Side-chain changes in a minibinder against a Spongiibacter protein

The starting design is a 64-residue minibinder that lays two helices against a polyhydroxyalkanoic acid system protein from Spongiibacter. All structures and outcomes here come from computation, with no experiment behind them.

Target sequence: MVSTISISQSHAKSEDDVREMLESLAEKLKHEYDVTAQWLSDRELELKRSGIEGRLTMLSGEVKVDLRLGMLMSPFKSKIRDELSRAMAEKLA

Starting binder: MSEEEINRGRRKVARALYEEMMRALQADKDAVIAAGGKNAPEQVRETDEAIPAAKQVHLMLTFL

Folding the sequences together gives this model.
């Protein structure tokens, strides 16, 4: 069973500021956890790792995060979604 | 609340969730090994692959 988390957070930051934040996250994930991180476009950042895949999308005044969780992570889906949503709200709001 | 206090609280919650995930993954791996079925090697591999995913989630929760 694969679980998917989708979260959106509105913000008033500039697109360049948000892009810089996402690039910083991508660099930390690549460096510390061997995550493959690449921009698929100027608005869409893909994060890939065995067991979890993520997509962070910059929309107009909003950031969307989509995560695909492997079966063993599925029991934690709600807790992950809630805490990630809270973290995004604090960071971006 | 100060930014430092907010960050400290968020890291505590993120750490607790991470520890919960790691305990569950280790227990699942131990149970698979103890059961010893035909699919045990594949099931152990699946568990080992989930550990990096839990670490990635932890970093996202603390950085974002």
């Amino acid at each position: 069973m694969v679980s998917t988390i989708s979260i959106s957070q509105s913000h008033a930051k500039s697109e360049d500021d948000v892009r810089e934040m996402l690039e910083s996250l991508a660099e930390k994930l690549k460096h510390e956890y061997d995550v493959t991180a690449q921009w698929l476009s100027d608005r869409e950042l893909e994060l890939k790792r065995s067991g979890i895949e993520g997509r962070l999308t910059m929309l107009s005044g909003e950031v969307k995060v989509d995560l695909r969780l492997g079966m063993l992570m599925s029991p934690f889906k709600s807790k992950i979604r809630d805490e990630l949503s809270r973290a995004m709200a604090e960071k971006l709001a | 609340m100060s930014e430092e206090e907010i960050n400290r609280g968020r890291r505590k919650v993120a750490r607790a969730l991470y520890e919960e995930m790691m305990r569950a993954l280790q227990a699942d791996k131990d149970a698979v090994i103890a059961a010893g079925g035909k699919n045990a090697p594949e099931q152990v591999r699946e568990t080992d692959e989930a550990i990096p995913a839990a670490k990635q989630v932890h970093l996202m929760l603390t950085f974002l």

The binder's first helix follows the target from L72 to E90, with binder L17 against target K79 and I80, and salt bridges from binder R10 to target E90 and binder E20 to target K79. The second helix covers a largely nonpolar target surface that includes L29, Y33, I52 and L84, and the tail rests near target L25. Each trial alters the binder and is compared with the parent sequence, the best design up to that point.

Trial 1 changes L to N at position 59, and the variant is predicted to bind about as well as the parent sequence. On the second helix, leucine touches target K28, L29 and Y33. Asparagine gives up L29 but keeps the others, which apparently suffices. Leucine stays.

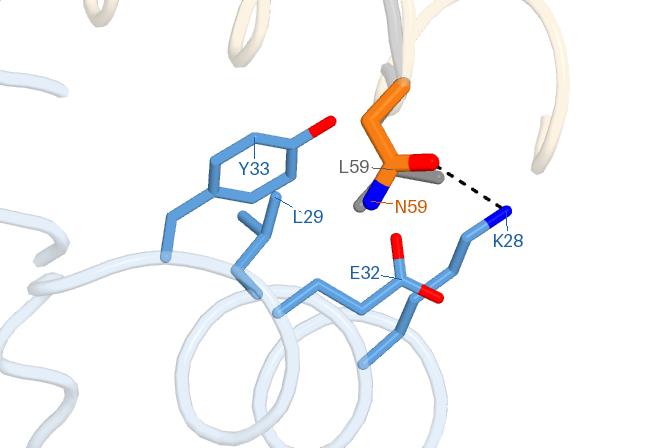
L to N at position 59, with the old side chain gray, the new one orange, and target K28, L29, E32 and Y33 blue. The close-ups each come from a single predicted structure, whose polar contacts are dashed; some don't hold up in repeat predictions, and the text doesn't count them.

For trial 2, F to H at position 63, the computed outcome is a wash. This tail phenylalanine lies against target S24, L25 and K28, while histidine reaches only K28. Binder L64 picks up target L84, perhaps compensating, but the change is not kept.

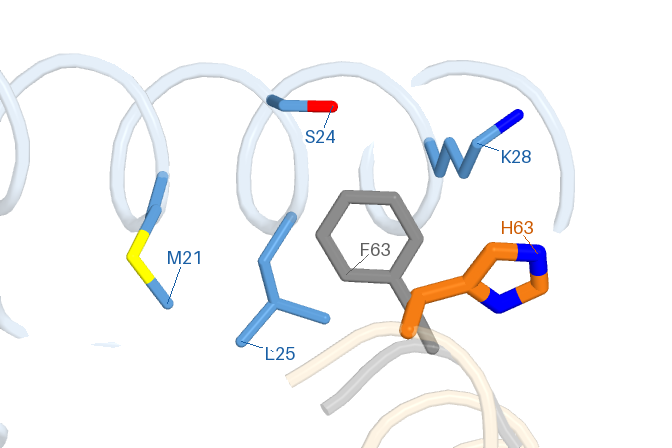
F to H at position 63, beside target M21, S24, L25 and K28.

Trial 3 looks at A to Q at position 24, and the prediction is no real effect on binding. Both side chains meet target F76 from the first helix. The longer glutamine finds no new partner, and alanine remains.

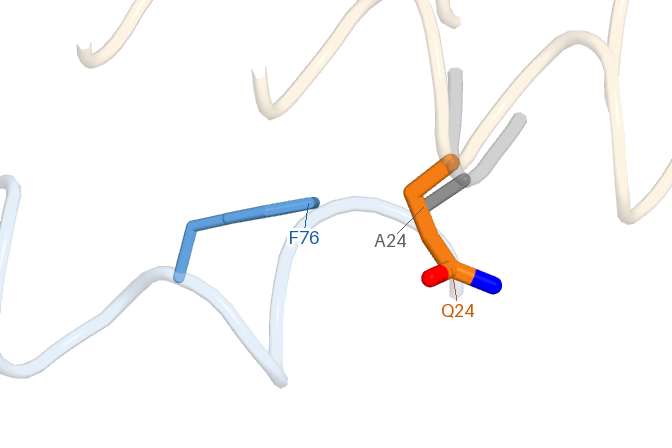
A to Q at position 24, beside target F76.

With L to Y at position 17, the trial 4 variant is expected to bind less tightly than the parent sequence. Leucine sits against target K79 and I80, where a larger ring with a polar tip may fit poorly. The variant cannot be placed reliably, so that is only an inference. Leucine is retained.

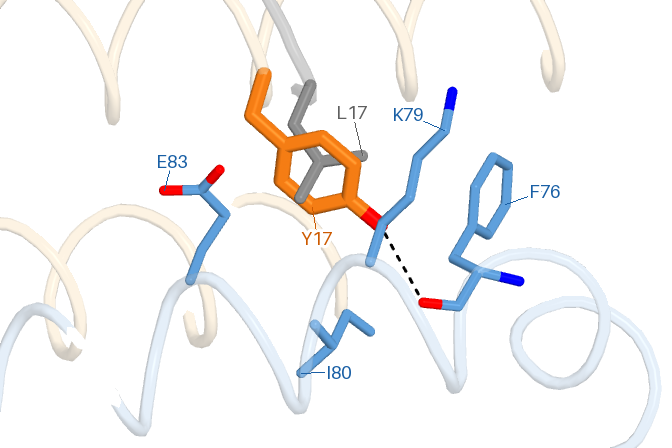
L to Y at position 17, near target F76, K79, I80 and E83.

For trial 5, F to L at position 63, the predicted result is a draw. Leucine holds target L25 and K28 and lets go of S24. Together with the histidine result, this suggests the site has no special need for phenylalanine, though the parent sequence keeps it.

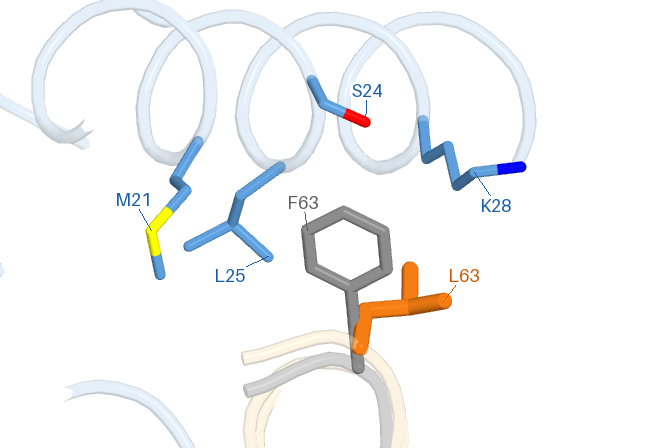
F to L at position 63, with target M21, S24, L25 and K28.

Trial 6 tests A to S at position 53, and modelled binding is essentially unchanged. Alanine, on the second helix, touches target G51 and I52, whereas serine touches I52 and M73. One small side chain seems to serve as well as the other, and alanine stays.

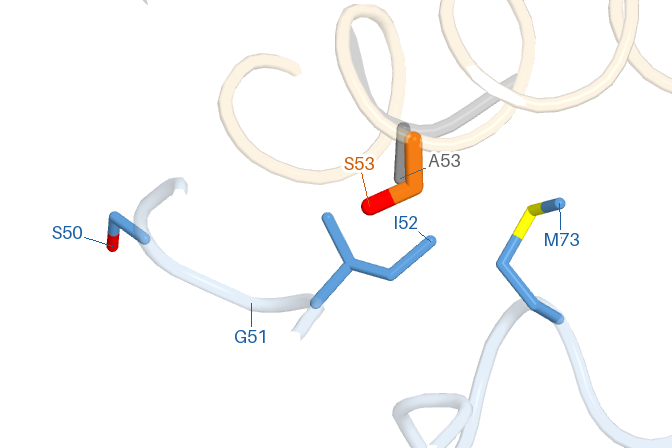
A to S at position 53, among target S50, G51, I52 and M73.

Trial 7 pairs E to R at position 20 with L to F at position 61, and is predicted to bind more weakly than the parent sequence. Arginine would put a positive charge where glutamate pairs with target K79, and phenylalanine adds bulk where leucine meets target E83 and L84. With no dependable structure and neither change tested alone, the cause is unresolved. Both are dropped.

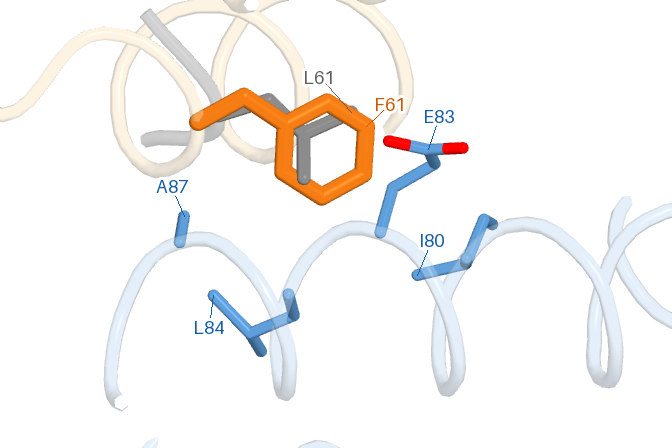
L to F at position 61, near target I80, E83, L84 and A87.

For trial 8, E to A at position 46 with E to L at position 49, the computed outcome is neither gain nor loss. Position 46 only grazes target L72 before and after, and leucine at 49 loosens the contact with target S50. These second-helix charges appear to matter little, and the parent sequence stands.

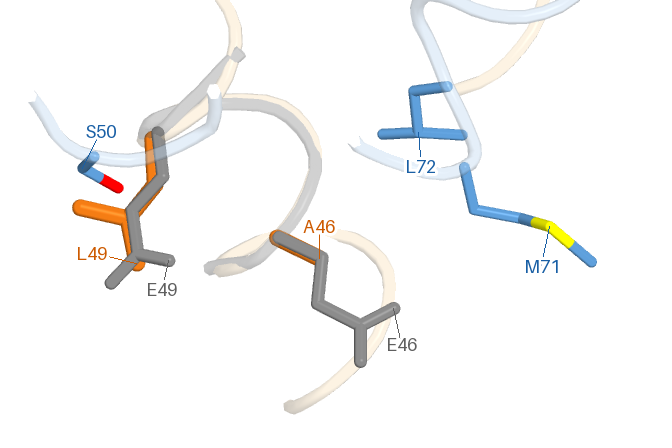
E to A at position 46 and E to L at position 49, with target S50, M71 and L72.

Trial 9 combines E to G at position 20 with A to M at position 54, and the prediction is reduced binding. Glycine removes the side chain that meets target F76 and K79 and may loosen the helix, while methionine could crowd target M73, which alanine already touches. The modelled placement is too uncertain to support either explanation, and neither change is kept.

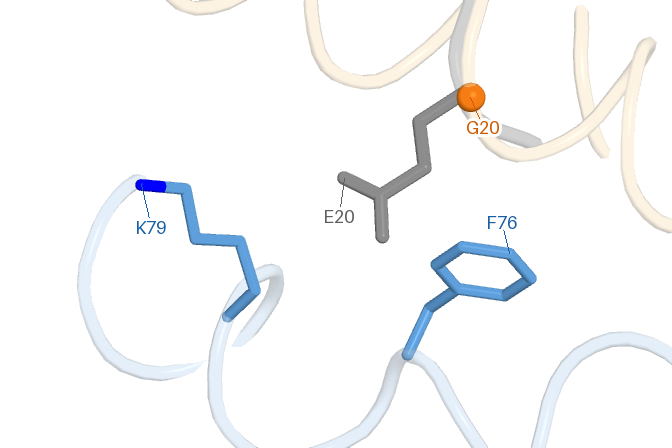
E to G at position 20, beside target F76 and K79.

Trial 10 changes V to R at position 13, and the variant is expected to bind far more tightly than the parent sequence. Valine, on the first helix, simply rests against target E83. Arginine lies along target E83 and R86 and forms salt bridges with E83 and E90. Pairing with those acids plausibly outweighs the nearby positive charge of R86. Binder R13 is carried forward.

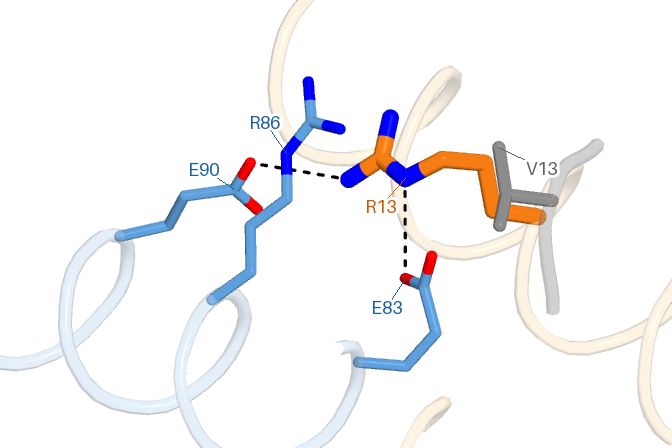
V to R at position 13, with target E83, R86 and E90.

For trial 11, L to D at position 17, the predicted outcome is a large loss against the new parent sequence. Aspartate forms a salt bridge with target K79, but leaves I80 and sits near the like charge of E83. Binder E20 also loses its packing against target F76 and K79. The new ion pair seems a poor substitute for leucine's nonpolar fit, and leucine stays.

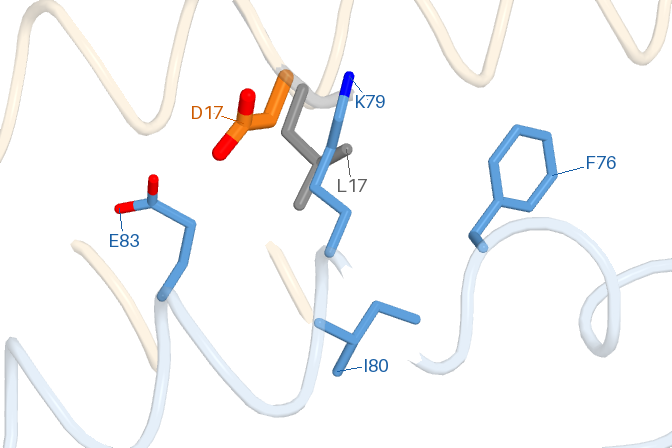
L to D at position 17, near target F76, K79, I80 and E83.

Trial 12 examines P to M at position 52, and the prediction is greatly enhanced binding. Proline touches only target R49, while methionine also reaches the ring of target Y33. That packing probably helps, as may removing a proline from the second helix. Other contacts shift too, with target M73 now meeting binder A50 instead of binder M21 and A54. M52 joins the parent sequence.

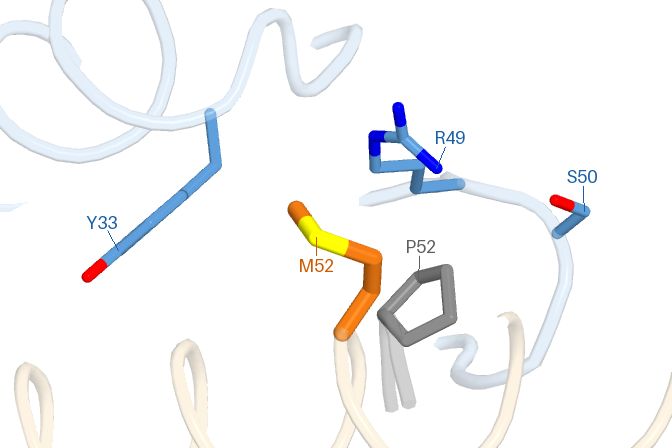
P to M at position 52, beside target Y33, R49 and S50.

Trial 13, R to D at position 13 with A to I at position 53, is expected to bind far less tightly than the parent sequence. Aspartate pairs with target R86, but forfeits the bridges to E83 and E90 and faces E83 with a like charge. Isoleucine keeps target I52 and M73 and adds L69. Trial 10 makes the charge reversal a reasonable suspect, but the effects are not separated here. Neither change is kept.

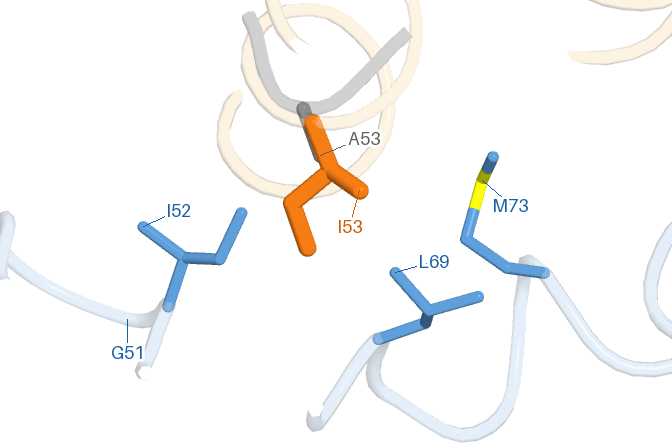
A to I at position 53, among target G51, I52, L69 and M73.

For trial 14, L to K at position 17, the computed outcome is a large loss. Lysine still touches target K79, itself positive, but no longer I80. With tyrosine, aspartate and lysine all faring worse, the site seems to prefer a medium-sized aliphatic side chain, and leucine remains.

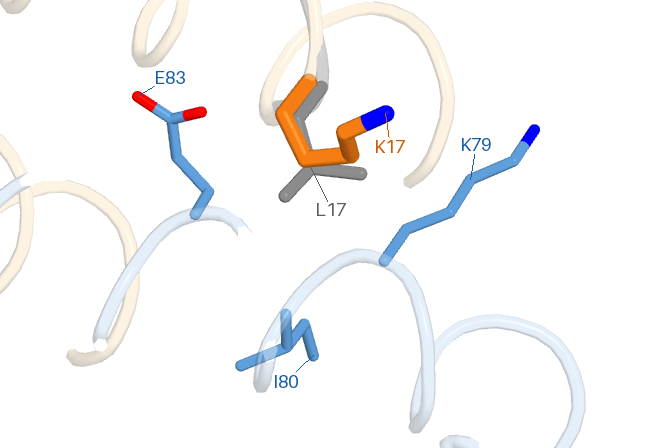
L to K at position 17, with target K79, I80 and E83.

Trial 15 brings together D to R at position 28 and Q to I at position 56, and the prediction is improved binding. On the first helix, aspartate has no steady partner, whereas arginine leans on target L72. On the second, isoleucine keeps glutamine's contacts with target L29, Y33, V35 and R49 and adds I52, a sensible match for a mostly nonpolar patch. Either or both could be responsible, and both are carried forward.

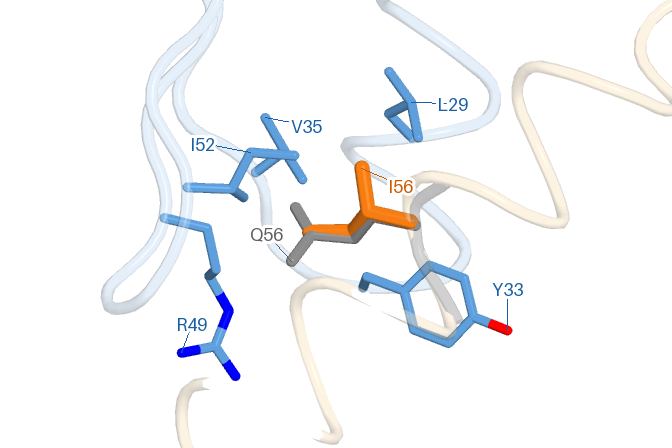
Q to I at position 56, among target L29, Y33, V35, R49 and I52.

Trial 16, K to P at position 55 with L to F at position 61, is predicted to bind much less tightly than the parent sequence. Proline keeps lysine's contact with target Y33, and phenylalanine adds target I80 to E83 and L84, so their own contacts do not explain the loss. Binder M52 does come away from target Y33, and binder E20 loses packing on target K79. Proline may distort the second helix, or the ring may crowd the interface. Both changes are dropped.

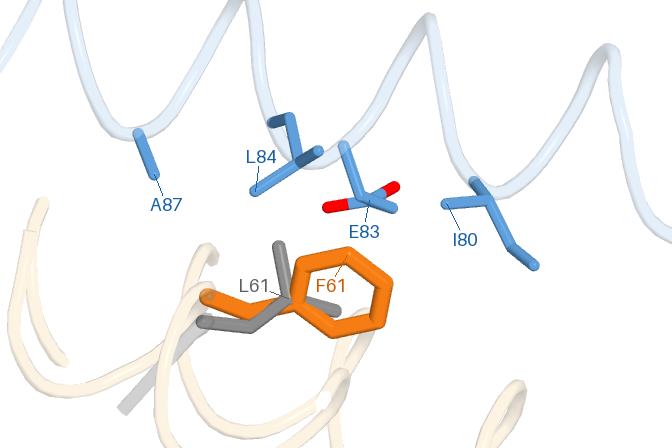
L to F at position 61, beside target I80, E83, L84 and A87.

The best design overall is the trial 15 variant, which carries R13, R28, M52 and I56. It has a confidently modelled interface and is predicted to bind far more tightly than the start.

Final binder: MSEEEINRGRRKRARALYEEMMRALQARKDAVIAAGGKNAPEQVRETDEAIMAAKIVHLMLTFL

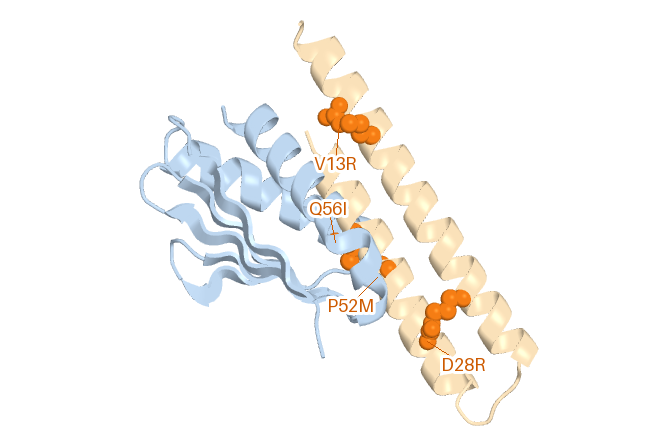
The whole final complex, with the target pale blue, the binder pale orange, and side chains that differ from the start as orange spheres.

On the binder's first helix, the predictions favor arginine at 13 to bridge target E83 and E90, and leucine at 17 against target I80, flanked by the salt bridges of binder R10 and E20. On the second, they favor nonpolar side chains around target Y33: methionine at 52, and isoleucine at 56, the latter supported only together with arginine at 28. Binder positions 24, 46, 49, 53, 59 and 63 each tolerate at least one substitution without gaining from it.

The predictions argue against charge or a bulky ring at binder position 17. More tentatively, because these changes come only in pairs, they discourage an acid at 13, losing the acid at 20, proline at 55, and larger side chains at 53, 54 or 61.